# A nanobody against the helical face of a TetR-type protein

An arginine juts from one helix of this HTH tetR-type domain-containing protein, close to acidic residues on another. Around it lie small alanines, more arginines and a hydrophobic patch.

Target sequence: MTAEPVPEPVPEPVPGPVPESRPEPGTVRPGGRTARVRAAVLRAAGDVLAEQGFAHLDLADVARRAEVGKTTVYRRWGSVTGLVADLLGDMAEQSLPRTETGSVLGDLRANAALVRRTLADPRQGALFRAVIAAAACDERTGEALRRFYEVRVAEWVPCVEQGVARGELPAGTDPGEVVRAVSAPLYYALLTSGAAPDSGAAERAAGAAVAAARAGVFVGGV

Starting nanobody: QVQLVESGGGLVQAGGSLRLSCAASGNIASSIIMGWYRQTPGSQRELVATIDSVRRRFAGNTNYVDSVKGRFTISGDNAKNTVYLQMSSLKPEDTAVYYCNLEQLFYWRDEPENYWGQGTQVTVSS

All structures and binding effects here come from computation, not experiment. Numbering is sequential along each chain, without an antibody scheme. Mutations are always in the binder, and each variant is compared with the template, the best design so far.

## CDR3 and the hydrophobic patch

The first variant changes Tyr107 to Lys and Tyr115 to Trp. Tyr107 rests against target Leu42, Leu87 and Met91 and hydrogen-bonds to Gln124, while Tyr115 only grazes Glu12. Predicted affinity falls steeply, and no reliable pose emerges. A charge probably suits that greasy patch poorly, though neither mutation is tested alone.

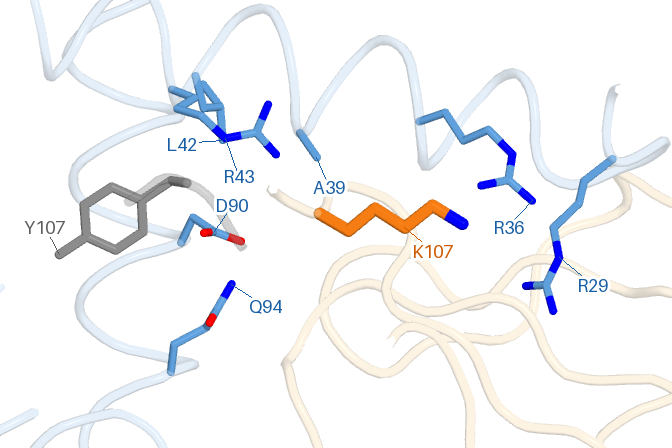
Tyr107 to Lys overlaid on the template's pose near target Leu42 and Asp90, with the old side chain gray, the new one orange and target residues blue. Each close-up shows one of several predicted models, with close polar atoms joined by dashes; the text counts only contacts that most of the models share.

Next, Leu105 to Tyr is paired with Tyr115 to Phe. The leucine lies across target Ala35, Arg36 and Ala39. Predicted affinity falls, leaving the binding mode uncertain. Tyrosine may be too bulky to sit so close to the helix.

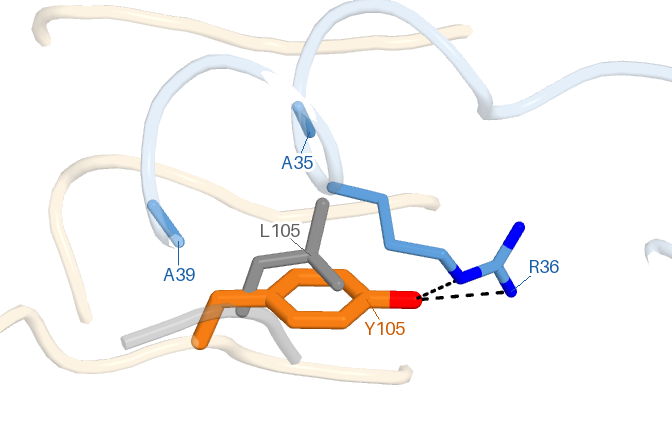
Leu105 to Tyr beside target Ala35, Arg36 and Ala39.

## Along the arginine-rich helix

Ser31 to Asn in CDR1 comes with Arg55 to Lys in CDR2. Ser31 hydrogen-bonds to target Arg38; Arg55 forms salt bridges with Asp86 and Glu93 but crowds Arg38's positive charge. Predicted affinity rises, and this becomes the template. In a shifted pose, Asn31 bonds to both Arg38 and the Ala35 backbone, while Lys55 keeps the Asp86 bridge. The backbone bond, reduced repulsion or both could explain the gain.

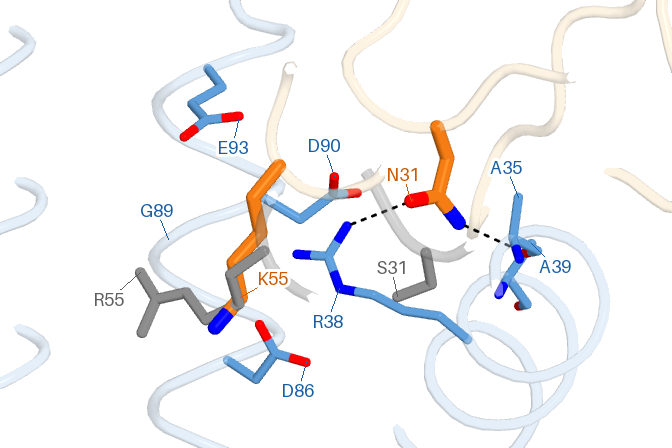
Ser31 to Asn and Arg55 to Lys among target Ala35, Arg38, Asp86 and Glu93.

Tyr107 to His and Asp110 to Gly alter the ring on the hydrophobic patch and a salt bridge to target Arg43. Predicted affinity falls sharply, with no dependable pose. Histidine offers less hydrophobic surface, and glycine may loosen CDR3.

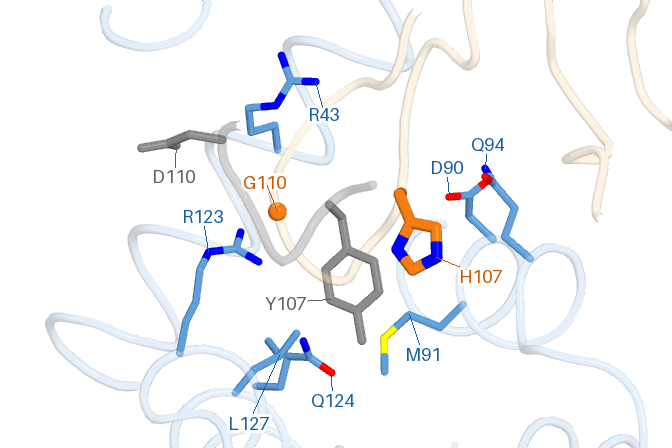
Tyr107 to His and Asp110 to Gly near target Arg43, Met91 and Gln124.

Asn31 to Asp and Asp52 to Asn exchange an amide and an acid. Both original residues bond to the target backbone at Ala35, and Asp52 also at Thr34. The result is a large fall in predicted affinity and an unresolved pose. Asp52 plausibly caps the start of the helix, where exposed NH groups favor a carboxylate, but Asp31 may share the cost.

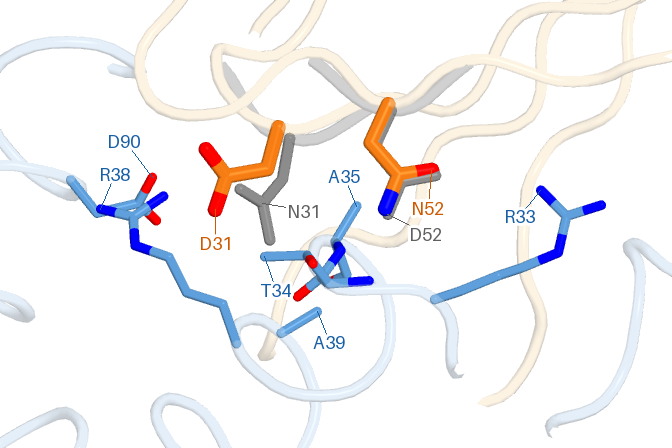
Asn31 to Asp and Asp52 to Asn, overlaid on the template's pose by target Thr34, Ala35 and Arg38.

Another variant combines Ile33 to Asn with Tyr107 to Arg. Ile33 leans on target Ala35 and Arg36, and Tyr107 covers the hydrophobic patch. Predicted affinity falls far below the template's. No trustworthy contacts emerge, but placing polar groups at both packing sites is a likely cause.

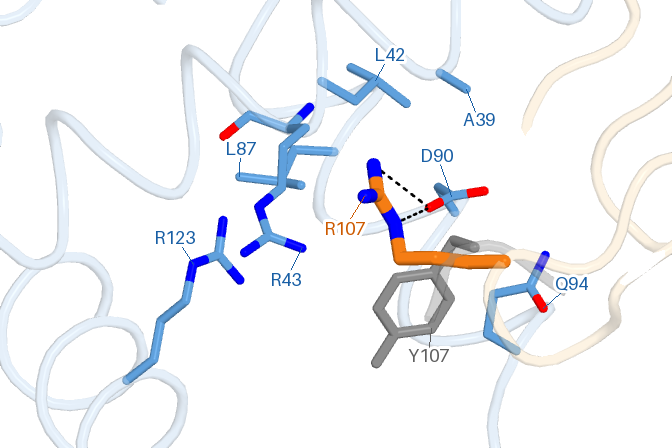
Tyr107 to Arg near target Leu42, Leu87 and Asp90.

Thr50 to Arg changes a CDR2 residue with no lasting target contact, while Asp110 to Gly removes the acid facing Arg43. Again predicted affinity falls heavily, without a settled pose. Crowding by the long arginine or a floppier CDR3 could be responsible.

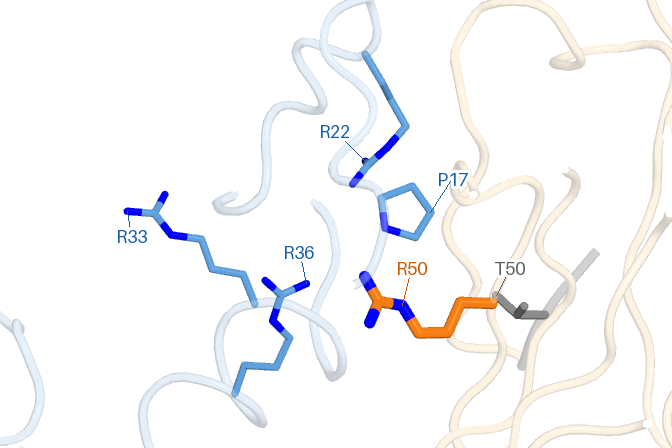
Thr50 to Arg with target Pro17, Arg22, Arg33 and Arg36.

Ile33 to Asn returns alongside Ser53 to Pro. The isoleucine covers target Ala35 and Arg36, whereas the serine merely brushes Ala35. There is a steep fall in predicted affinity, and the binder's placement is unclear. Asparagine may pack poorly, or proline may distort the loop beside binder Asp52.

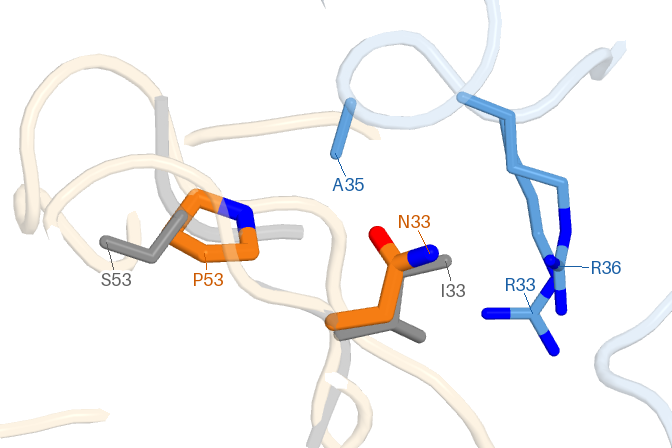
Ile33 to Asn and Ser53 to Pro, superimposed on the template's pose at target Arg33, Ala35 and Arg36.

## The Gln94 side and neighboring loops

Tyr107 to Trp and Trp108 to Ile replace adjacent aromatics, which touch the hydrophobic patch and target Gln94 respectively. Predicted affinity falls sharply, and no convincing pose appears. Both replacements are hydrophobic, so shape, or the tyrosine's bond to Gln124, probably matters too.

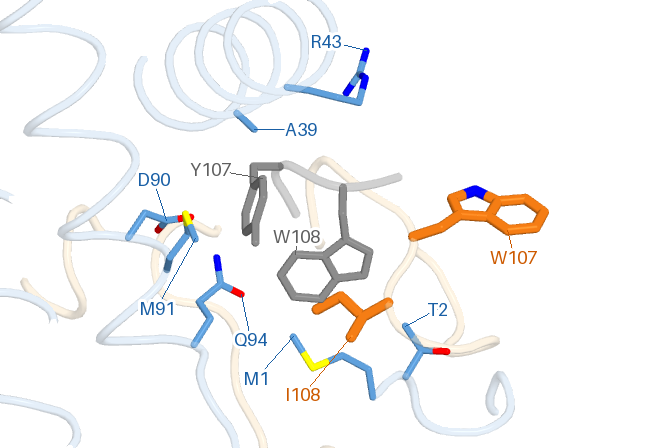
Tyr107 to Trp and Trp108 to Ile, overlaid on the template's pose near target Met91 and Gln94.

Asp52 to Gln and Trp108 to Asn change the acid at the target's helix start and the ring against Gln94. Predicted affinity falls a long way, with the pose undetermined. As with asparagine at position 52, losing the charge could weaken the cap, although the missing ring may contribute.

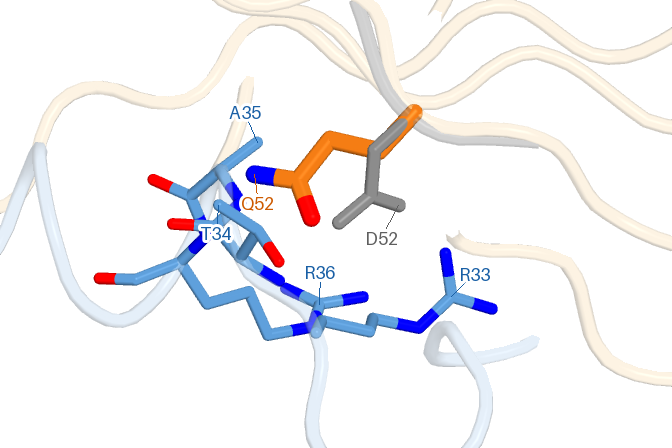
Asp52 to Gln, placed on the template's pose beside target Thr34 and Ala35.

Asn31 to Asp is now paired with Asn114 to Lys. Asn31 bonds to target Ala35 and Arg38; Asn114 has no persistent partner in this template. Predicted affinity falls. The pose shifts, and Asp31 gains a salt bridge to Arg38 but loses the Ala35 backbone bond and approaches the negative Asp90. Lys114 finds no steady contact, so the costs at position 31 seem to outweigh the new bridge.

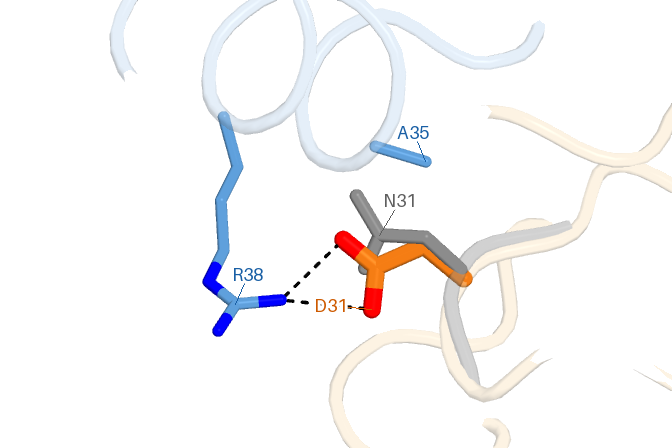
Asn31 to Asp at target Ala35 and Arg38, with the template laid onto the variant's pose.

Asn27 to His changes a CDR1 residue without a regular partner, and Asp110 to Pro gives up the salt bridge to target Arg43. Predicted affinity rises, and both mutations are kept. As the pose adjusts, His27 meets target Leu96 and Pro110 rests on Arg43. The bridge is thus dispensable in this variant. Proline may stiffen a loop that glycine would loosen, though His27 could also supply the gain.

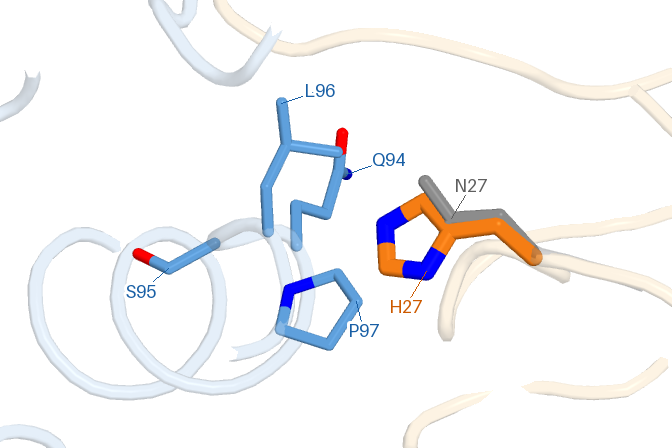
Asn27 to His near target Leu96 and Pro97, with the template laid onto the variant's pose.

Ala29 to Thr and Trp108 to Tyr both replace residues touching target Gln94; the tryptophan also reaches Pro15. A rise in predicted affinity makes this the new template. The binder shifts, with Thr29 contacting target Glu93 and Gln94, Tyr108 bonding to the Val6 backbone, and the backbone of binder Leu105 bonding to Gln94. The target's proline-rich tail is probably mobile, so better seating around Gln94 may matter more than the Val6 contact.

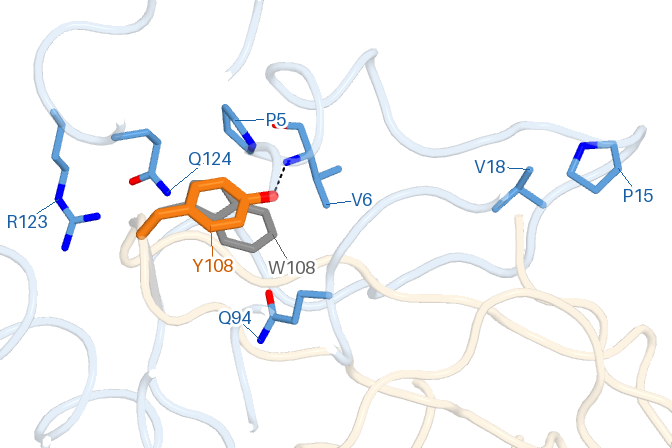
Trp108 to Tyr with target Val6, Pro15 and Gln94.

## Arg38 and the charged rim

Lys55 to Tyr, Arg56 to His and Arg109 to Lys arrive together. Lys55 pairs with target Asp86, Arg56 with Glu93, and Arg109 bonds through its backbone to Arg43. Predicted affinity rises, and all three join the template. Tyr55 now lies against and hydrogen-bonds to both Arg38 and Asp86, His56 bonds to Glu93, and Lys109 retains the backbone bond. The pose moves, costing binder Asn31 its bond to Arg38. A neutral hydroxyl can both donate and accept, which may suit this mixed-charge surface better than a cation.

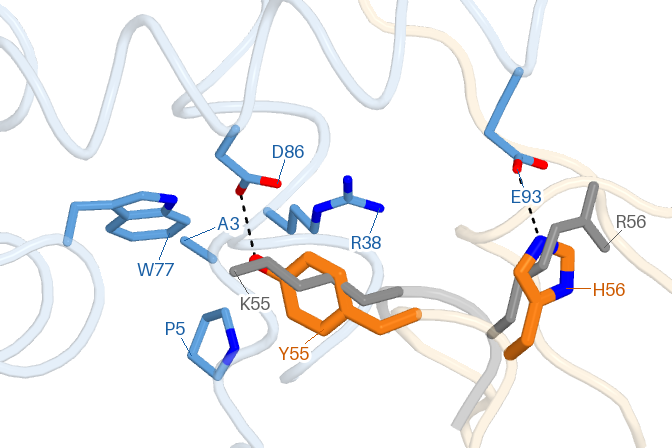
Lys55 to Tyr and Arg56 to His facing target Arg38, Asp86 and Glu93.

Asn31 to Asp and Asn101 to Asp put acids near target arginines. Asn31 touches Arg38 and bonds to the Ala35 backbone, while Asn101 bonds to Arg29. Predicted affinity falls. Both acids form salt bridges, but the Ala35 bond disappears, and the shifted pose breaks bonds from binder Ser30's backbone to Arg38 and from Asn114 to Arg29. Charge pairing apparently fails to repay those losses.

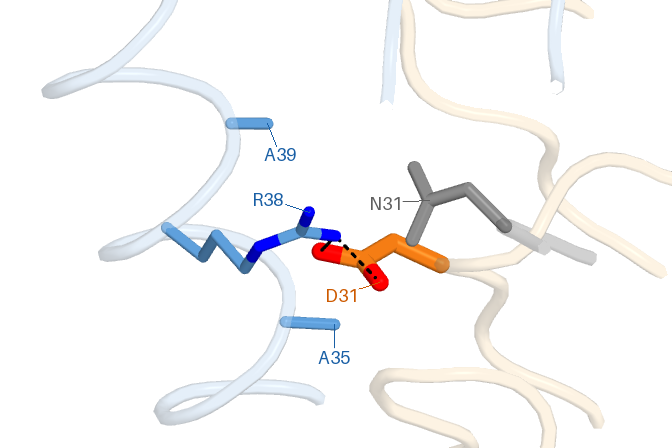
Asn31 to Asp beside target Ala35, Arg38 and Ala39.

Ser30 to Lys is combined with Tyr107 to Asp and Lys109 to Gly. Ser30 bonds to target Arg38, Tyr107 occupies the hydrophobic patch, and Lys109's backbone holds Arg43. Predicted affinity falls steeply, leaving no credible pose. An acid against nonpolar residues, a cation beside Arg38 and a looser loop are all plausible causes.

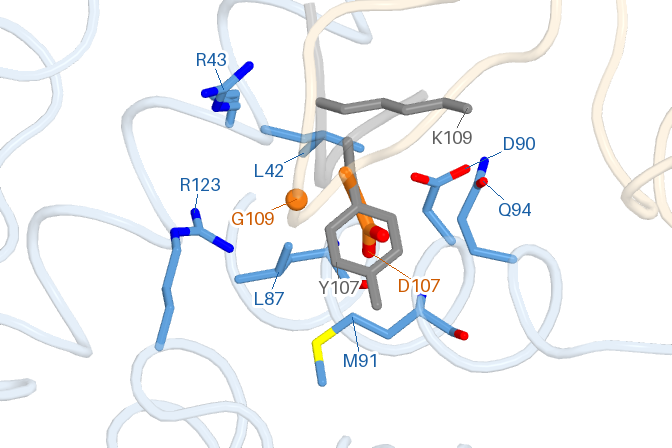
Tyr107 to Asp and Lys109 to Gly near target Leu42, Arg43, Leu87 and Met91.

## The whole interface

The best design carries Asn27 to His, Ala29 to Thr, Ser31 to Asn, Arg55 to Tyr, Arg56 to His, Trp108 to Tyr, Arg109 to Lys and Asp110 to Pro. Its predicted affinity is far above the starting nanobody's, and its interface is modelled with confidence, although Thr29 and Tyr108 no longer feature among the contacts.

Final sequence: QVQLVESGGGLVQAGGSLRLSCAASGHITSNIIMGWYRQTPGSQRELVATIDSVYHRFAGNTNYVDSVKGRFTISGDNAKNTVYLQMSSLKPEDTAVYYCNLEQLFYYKPEPENYWGQGTQVTVSS

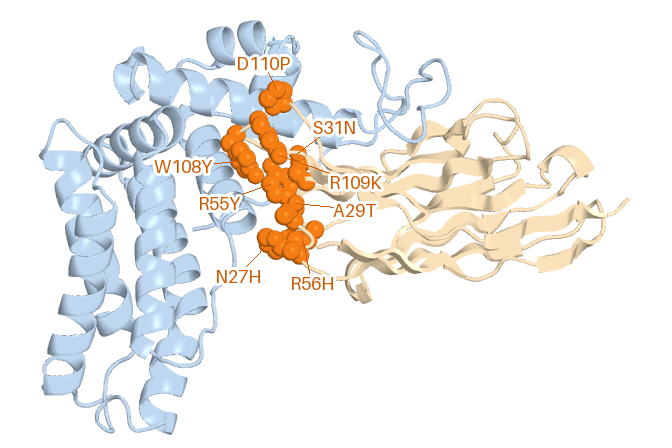
The final complex, with the target pale blue, the binder pale orange and mutated side chains as orange spheres.

The predictions favor keeping binder Tyr107 on target Leu42, Leu87 and Met91, aliphatic Ile33 and Leu105 against Ala35 and Arg36, and the Asp52 carboxylate at the helix start. Binder Glu103, never varied, pairs with target Arg29 and Arg36. Around that core, they favor an amide at binder position 31, hydrogen-bonding rings at 55 and 56, and proline at 110. Since mutations always come in groups, each preference is an inference. The changes they disfavor are replacing Tyr107, neutralizing Asp52, making position 33 polar, putting glycine at 109 or 110, and trading Asn31's bond to the target backbone for a salt bridge.